Scientist: The target is competence protein ComFB from Bacillota, possibly one domain of it: MLMNYMEEIVSRYLDKILKDPEYASICKCNFCKDDIKAMALNNLNPFYITTKRGEVYAEYSSYEIQHQAEIIKEVIKAAEFVSLHPNH

The starting nanobody, numbered sequentially like the target, is: EVQLQESGGGLVQAGGSLRLSCAASGRTSGILLMGWFRQAPGKEREFVAEIAWIGGITYYADSVKGRFTISRDNAKNTVYLQMNSLKPEDTAVYYCAARLIEGDYYDYWGQGTQVTVSS

Co-folded model of the target and the binder:
Amino acid sequence: MLMNYMEEIVSRYLDKILKDPEYASICKCNFCKDDIKAMALNNLNPFYITTKRGEVYAEYSSYEIQHQAEIIKEVIKAAEFVSLHPNH
Amino acid sequence: EVQLQESGGGLVQAGGSLRLSCAASGRTSGILLMGWFRQAPGKEREFVAEIAWIGGITYYADSVKGRFTISRDNAKNTVYLQMNSLKPEDTAVYYCAARLIEGDYYDYWGQGTQVTVSS
């Protein structure tokens, strides 16, 4: 199955970030979440992978490690931007 | 502009535990990541663990995964490294470091705290 693994990483990071008490006031509706994800993904390189039976190989974890600071940064920036400019 | 101060290092027997602390001061609101690094004599400094200032996303080097836990207390501007099941190869100077959201690197470093694990 072909997938963009960056979508999985961004979704997982956003879920954790939105649970932080410092972000208690940020809107967590599906529209705002999707806007945050879209903005973050548009500022990150995609990481297309193929999976067999949903297996996550060690090289995918290595990619996430190499780029995690950048990924966290873009998700945080997107969350703060969408919080100030909601489309709902 | 961020100042970092480590504490909690010391001598411990193999199999023992230690908890390191890193207090951050200055412009802490711009911190993206806090991390722990270590350097053994004659070796390159190596990554140990990191935690996102917001959201608490963590990552660990394979050599410490399952034994070390990084955590944060933003009310105290402090990051902790709980080190369990310590081994002699964990002996090193441990450095706290910070990366700002507007920075490209871990630009801020503490002075280091010595951890020595005896067999």

Colleague: All structures and outcomes here are computed predictions, not laboratory measurements.

Scientist: The first step is L32E+I57T. Binder L32, in CDR1, rests on target I72 and K73, and I57, in CDR2, on target Y13, K16, I17 and I72. True or false: predicted binding gets looser.

Colleague: True, much looser, with no reliable pose. Putting polar groups against greasy helix surfaces probably costs nonpolar packing.

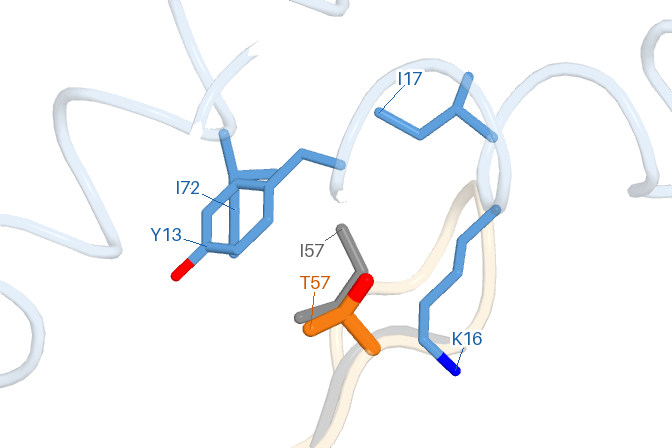
I57T overlaid on the earlier pose by target Y13, K16, I17 and I72, with the old side chain gray, the new orange and the target blue. In every panel, a dashed line is a polar contact in that particular model; the description keeps to bonds found in a majority of the models.

Scientist: What would you anticipate from I54V+Y59I? In CDR2, I54 lies against target D20, E22, Y23 and I76, and Y59 against I65 and Q68.

Colleague: A predicted decline, and the placement becomes uncertain. Valine has less reach and isoleucine cannot hydrogen-bond through its side chain; either could matter.

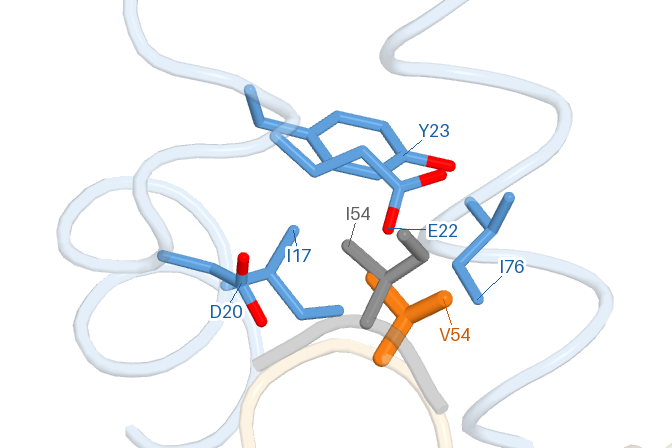
I54V near target D20, E22, Y23 and I76.

Scientist: Binder L33 touches target A69, and I101, in CDR3, touches K73 and I76. Does L33N+I101A strengthen or weaken the complex?

Colleague: It weakens the modelled complex greatly, leaving no dependable pose. Both changes remove hydrocarbon that plausibly covers the target helix.

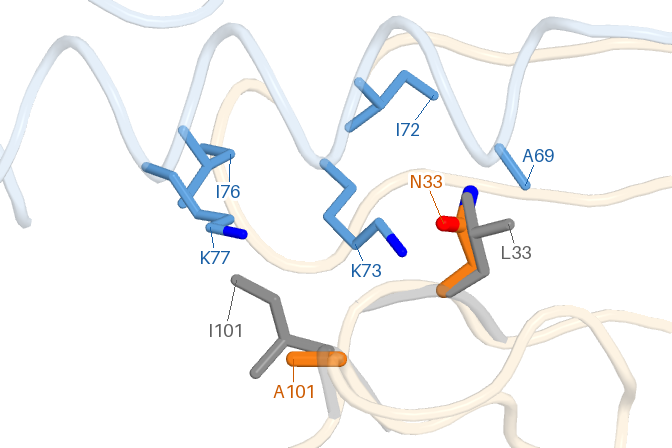
L33N+I101A overlaid on the earlier pose near target A69, K73 and I76.

Scientist: Is W53R+I54V+G56S expected to enhance or reduce affinity? In CDR2, W53 grazes target D20, I54 sits by Y23 and I76, and G56 has no regular partner.

Colleague: It is expected to reduce it. No convincing pose emerges, so contacts cannot tell us which change is responsible.

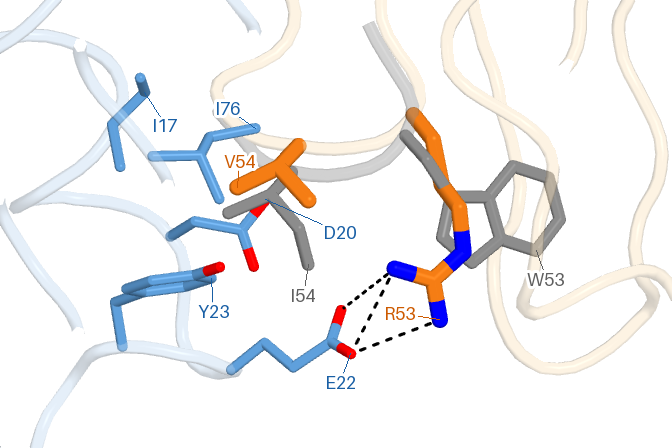
W53R+I54V near target D20, E22 and Y23.

Scientist: A52T+I54V alters binder A52, which meets target I72, along with that same I54. True or false: modelled binding is less tight.

Colleague: True, by a wide margin, and the pose is unresolved. Branched threonine may crowd I72, though valine is also a suspect.

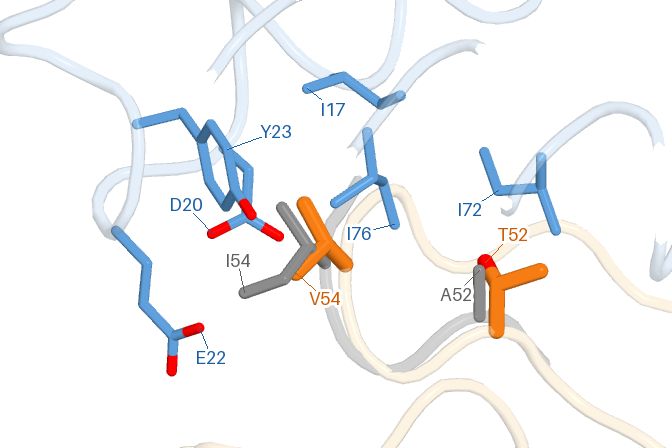
A52T+I54V near target Y23, I72 and I76.

Scientist: How would G55D+G56H+I101Y fare? The binder's G55 backbone hydrogen-bonds to target D20, G56 has no lasting contact, and I101 covers K73 and I76.

Colleague: A steep predicted decline, without a trustworthy pose. Aspartate may repel D20, and replacing two glycines may strain the loop.

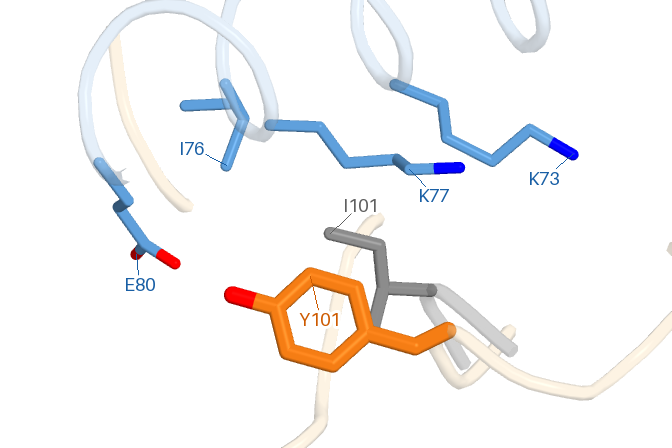
I101Y overlaid on the earlier pose near target K73, I76, K77 and E80.

Scientist: Does L33I+I54H strengthen or weaken things? L33 sits on target A69, and I54 between the D20 loop and I76.

Colleague: It weakens predicted binding, and the docking is uncertain. Isoleucine branches earlier than leucine and histidine brings a polar ring, so either may fit poorly.

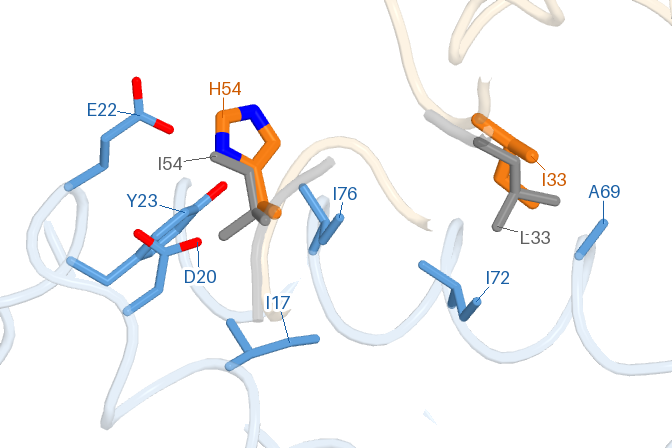
L33I+I54H near target Y23, A69 and I76.

Scientist: Next is L32S+I57W+R99S. L32 and I57 both meet target I72, while R99, in CDR3, brushes A69. Enhancing or reducing?

Colleague: Expected to be strongly reducing, with no settled pose. Serine probably gives up packing at 32, while tryptophan may be too bulky at 57.

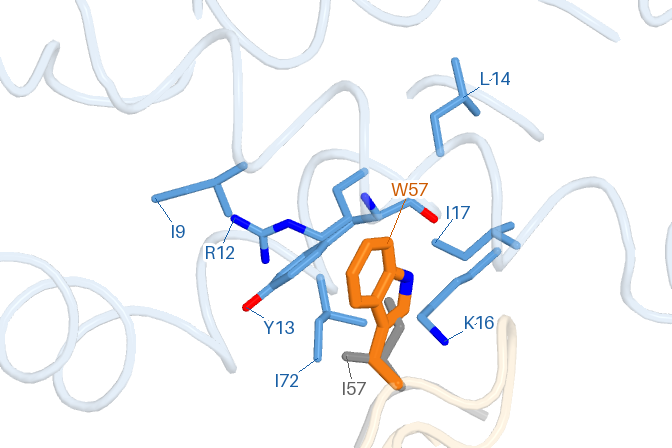
I57W overlaid on the earlier pose near target Y13, K16, I17 and I72.

Scientist: L32P+I101V changes two binder residues that lean on target K73. True or false: predicted binding loosens.

Colleague: True, sharply, and no pose is credible. Both replacements have less reach, and proline may also distort CDR1.

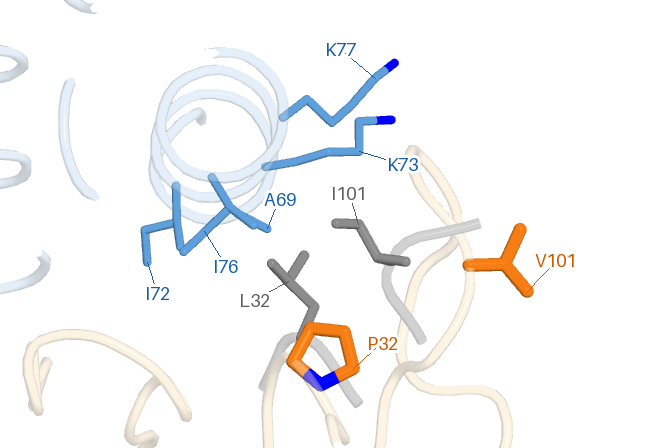
L32P+I101V overlaid on the earlier pose near target I72, K73 and I76.

Scientist: What do you anticipate for L32V+I57P+R99D? Again, L32 and I57 share target I72, and R99 skims A69.

Colleague: A decline in predicted binding, with the placement in doubt. Proline may bend the backbone at 57, but its effect isn't separable.

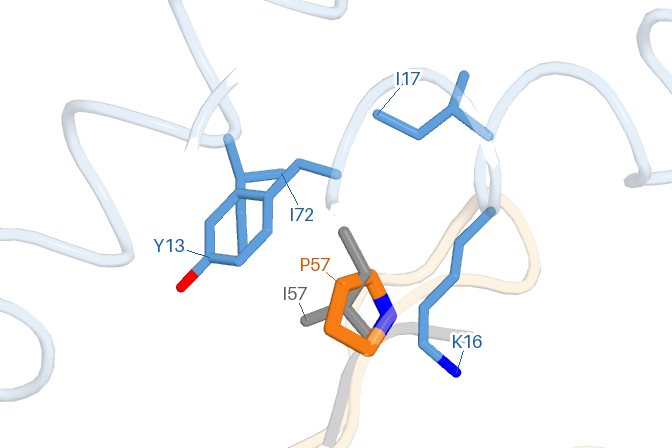
I57P overlaid on the earlier pose by target Y13, K16, I17 and I72.

Scientist: Does G55D+Y59I strengthen or weaken the complex? G55 bonds to target D20, and Y59 lies over I65 and Q68.

Colleague: It weakens it greatly in the prediction, which finds no firm pose. Acid beside acid is again a plausible cause.

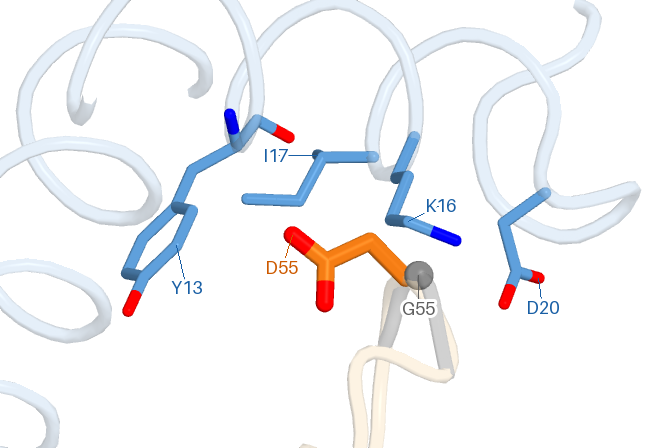
G55D overlaid on the earlier pose near target K16, I17 and D20.

Scientist: Is A52S+R99Y expected to enhance or reduce affinity? A52 contacts target I72, and R99 only just reaches A69.

Colleague: It is expected to enhance it greatly, and this becomes the working design. S52 keeps I72, and Y99 settles against A69, whose small side chain probably leaves room for a ring, though neither change is tested alone. Binder L32, F47 and I54 gain target I76, I65 and I17, respectively. Binder E50 loses its hydrogen bond to Q68, and I101 its packing on K73.

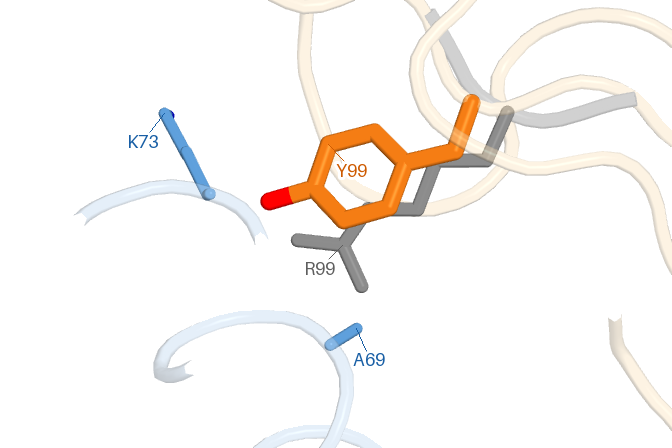
R99Y near target A69 and K73.

Scientist: Now I54H+G55Q+Y105G. I54 spans target I17, D20, E22, Y23 and I76, G55 bonds to D20, and Y105, in CDR3, covers Q66 and A69. True or false: predicted binding is looser than the working design's.

Colleague: True, far looser, with no reliable placement. Removing an aromatic contact while enlarging the glycine beside D20 could disturb both loops.

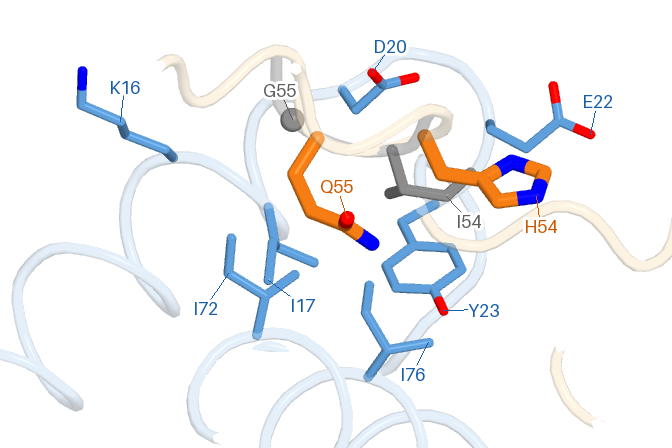
I54H+G55Q overlaid on the earlier pose near target D20, Y23 and I76.

Scientist: What would E50T+I54P+Y59H do? In CDR2, E50 now only skims target I65, Q68 and A69, I54 holds those same five partners, and Y59 rests on I65 and Q68.

Colleague: An improvement is predicted, and we carry it forward. T50 hydrogen-bonds to target Q68. H59 bonds to Y13, E64 and Q68 and packs against those and I65, while P54 sits on Y23, I72 and I76. The new polar network may explain the gain, and proline may steady the loop. Binder L32 and L33 gain A69 and Q68, respectively, and the I101 backbone bonds to K73. L32 and I101 let go of I76, and S52 eases off I72.

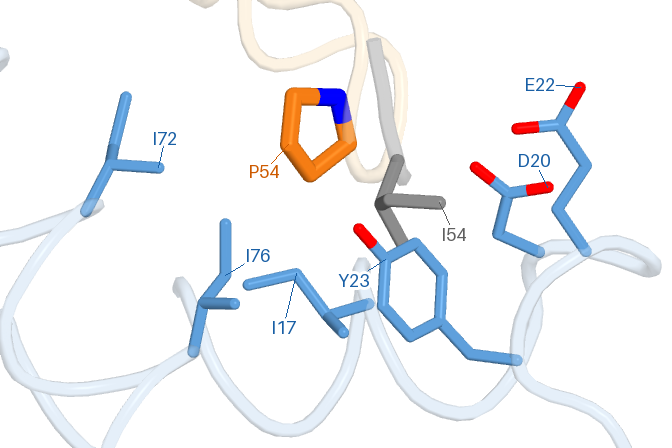
I54P near target Y23, I72 and I76.

Scientist: Does L33Y+S52G strengthen or weaken the complex? L33 lies on target Q68 and A69, and S52 grazes I72.

Colleague: It weakens the modelled complex severely, and the pose becomes doubtful. Tyrosine may overfill the space at 33, or glycine may loosen CDR2.

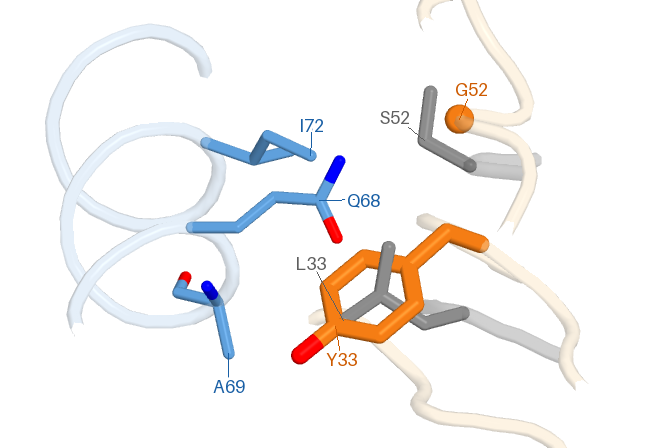
L33Y+S52G near target Q68, A69 and I72.

Scientist: Is L32M+Y99N+D104P enhancing or reducing? L32 touches target A69 and K73, Y99 covers A69, and D104 has no consistent partner.

Colleague: Expected to be reducing. M32 keeps both contacts and adds I72, but N99 hardly reaches A69 and P104 finds no steady contact. Losing the ring may outweigh the extra packing, though proline could also reshape CDR3.

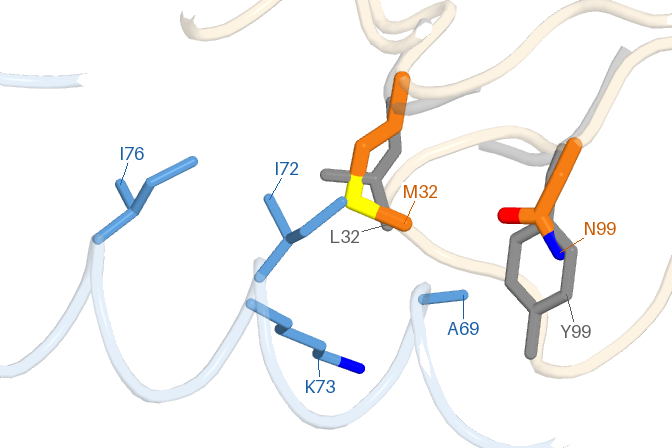
L32M+Y99N near target A69, I72 and K73.

Scientist: Take W53R+I101R. W53 brushes target D20, and I101 bonds to K73 through its backbone. True or false: predicted binding is less tight.

Colleague: False, it is predicted to be tighter, making this the working design. R101 keeps the backbone bond and adds a salt bridge to target E80, the likeliest source of the gain. R53 only skims D20 and E22, though its charge may suit them. Binder P54 loses I72.

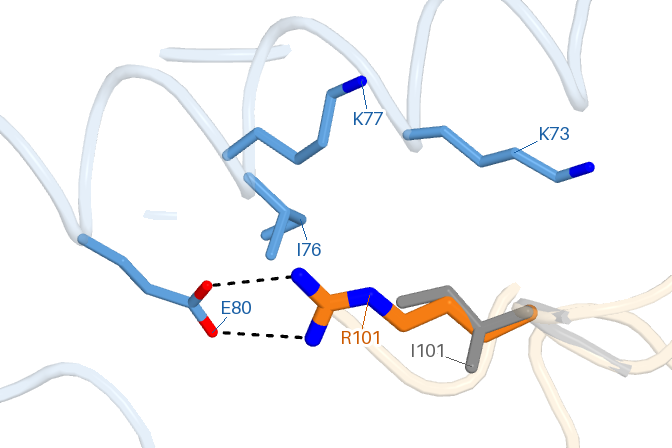
I101R near target K73, I76, K77 and E80.

Scientist: What would you anticipate from I57S+G103E? I57 still covers target Y13, K16, I17 and I72, and the G103 backbone, in CDR3, bonds to K73.

Colleague: A large predicted decline. E103 preserves the backbone bond, but S57 retains only Y13, so lost nonpolar packing is the probable cause. Binder P54 regains I72, and H59 stops packing against Q68.

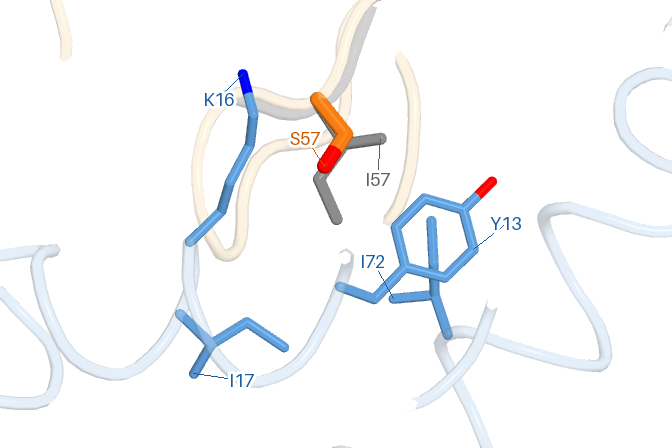
I57S by target Y13, K16, I17 and I72.

Scientist: Which design is best overall?

Colleague: The one carrying E50T+A52S+W53R+I54P+Y59H+R99Y+I101R. It is predicted to bind far better than the start, with a confidently modelled interface: EVQLQESGGGLVQAGGSLRLSCAASGRTSGILLMGWFRQAPGKEREFVATISRPGGITHYADSVKGRFTISRDNAKNTVYLQMNSLKPEDTAVYYCAAYLREGDYYDYWGQGTQVTVSS

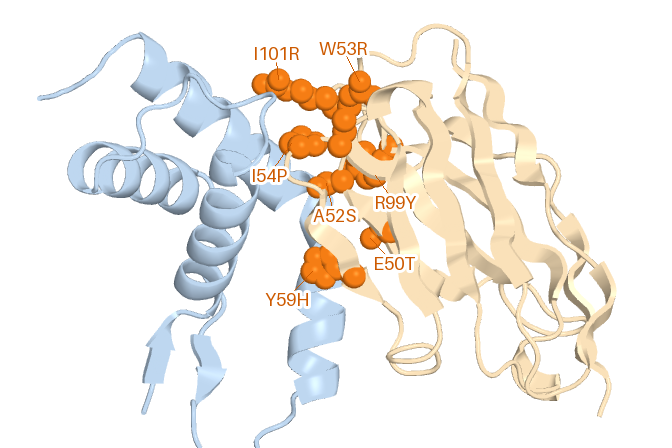
The final complex, with the target pale blue, the binder pale orange and side chains that differ from the start as orange spheres.

Scientist: So what does this target want from a binder?

Colleague: The predictions favor nonpolar cover for its helices. Binder I57 fills the patch of Y13, K16, I17 and I72, leucines at 32 and 33 cover the stretch from Q68 to K73, and framework F47 meets I65. Tyrosine at 99 suits A69, and proline at 54 suits Y23 and I76.

Around that, they favor matched polar partners: T50 for target Q68, H59 for Y13 and E64, and arginines at 101 and framework position 72 for E80 and D20. Backbone bonds run from binder G55 to D20, and from 101 and 103 to K73.

They disfavor replacing L32, L33 or I57, adding an acid or bulk at 55, and putting small polar residues at 99. Since every step combines changes, these preferences for individual positions remain inferences.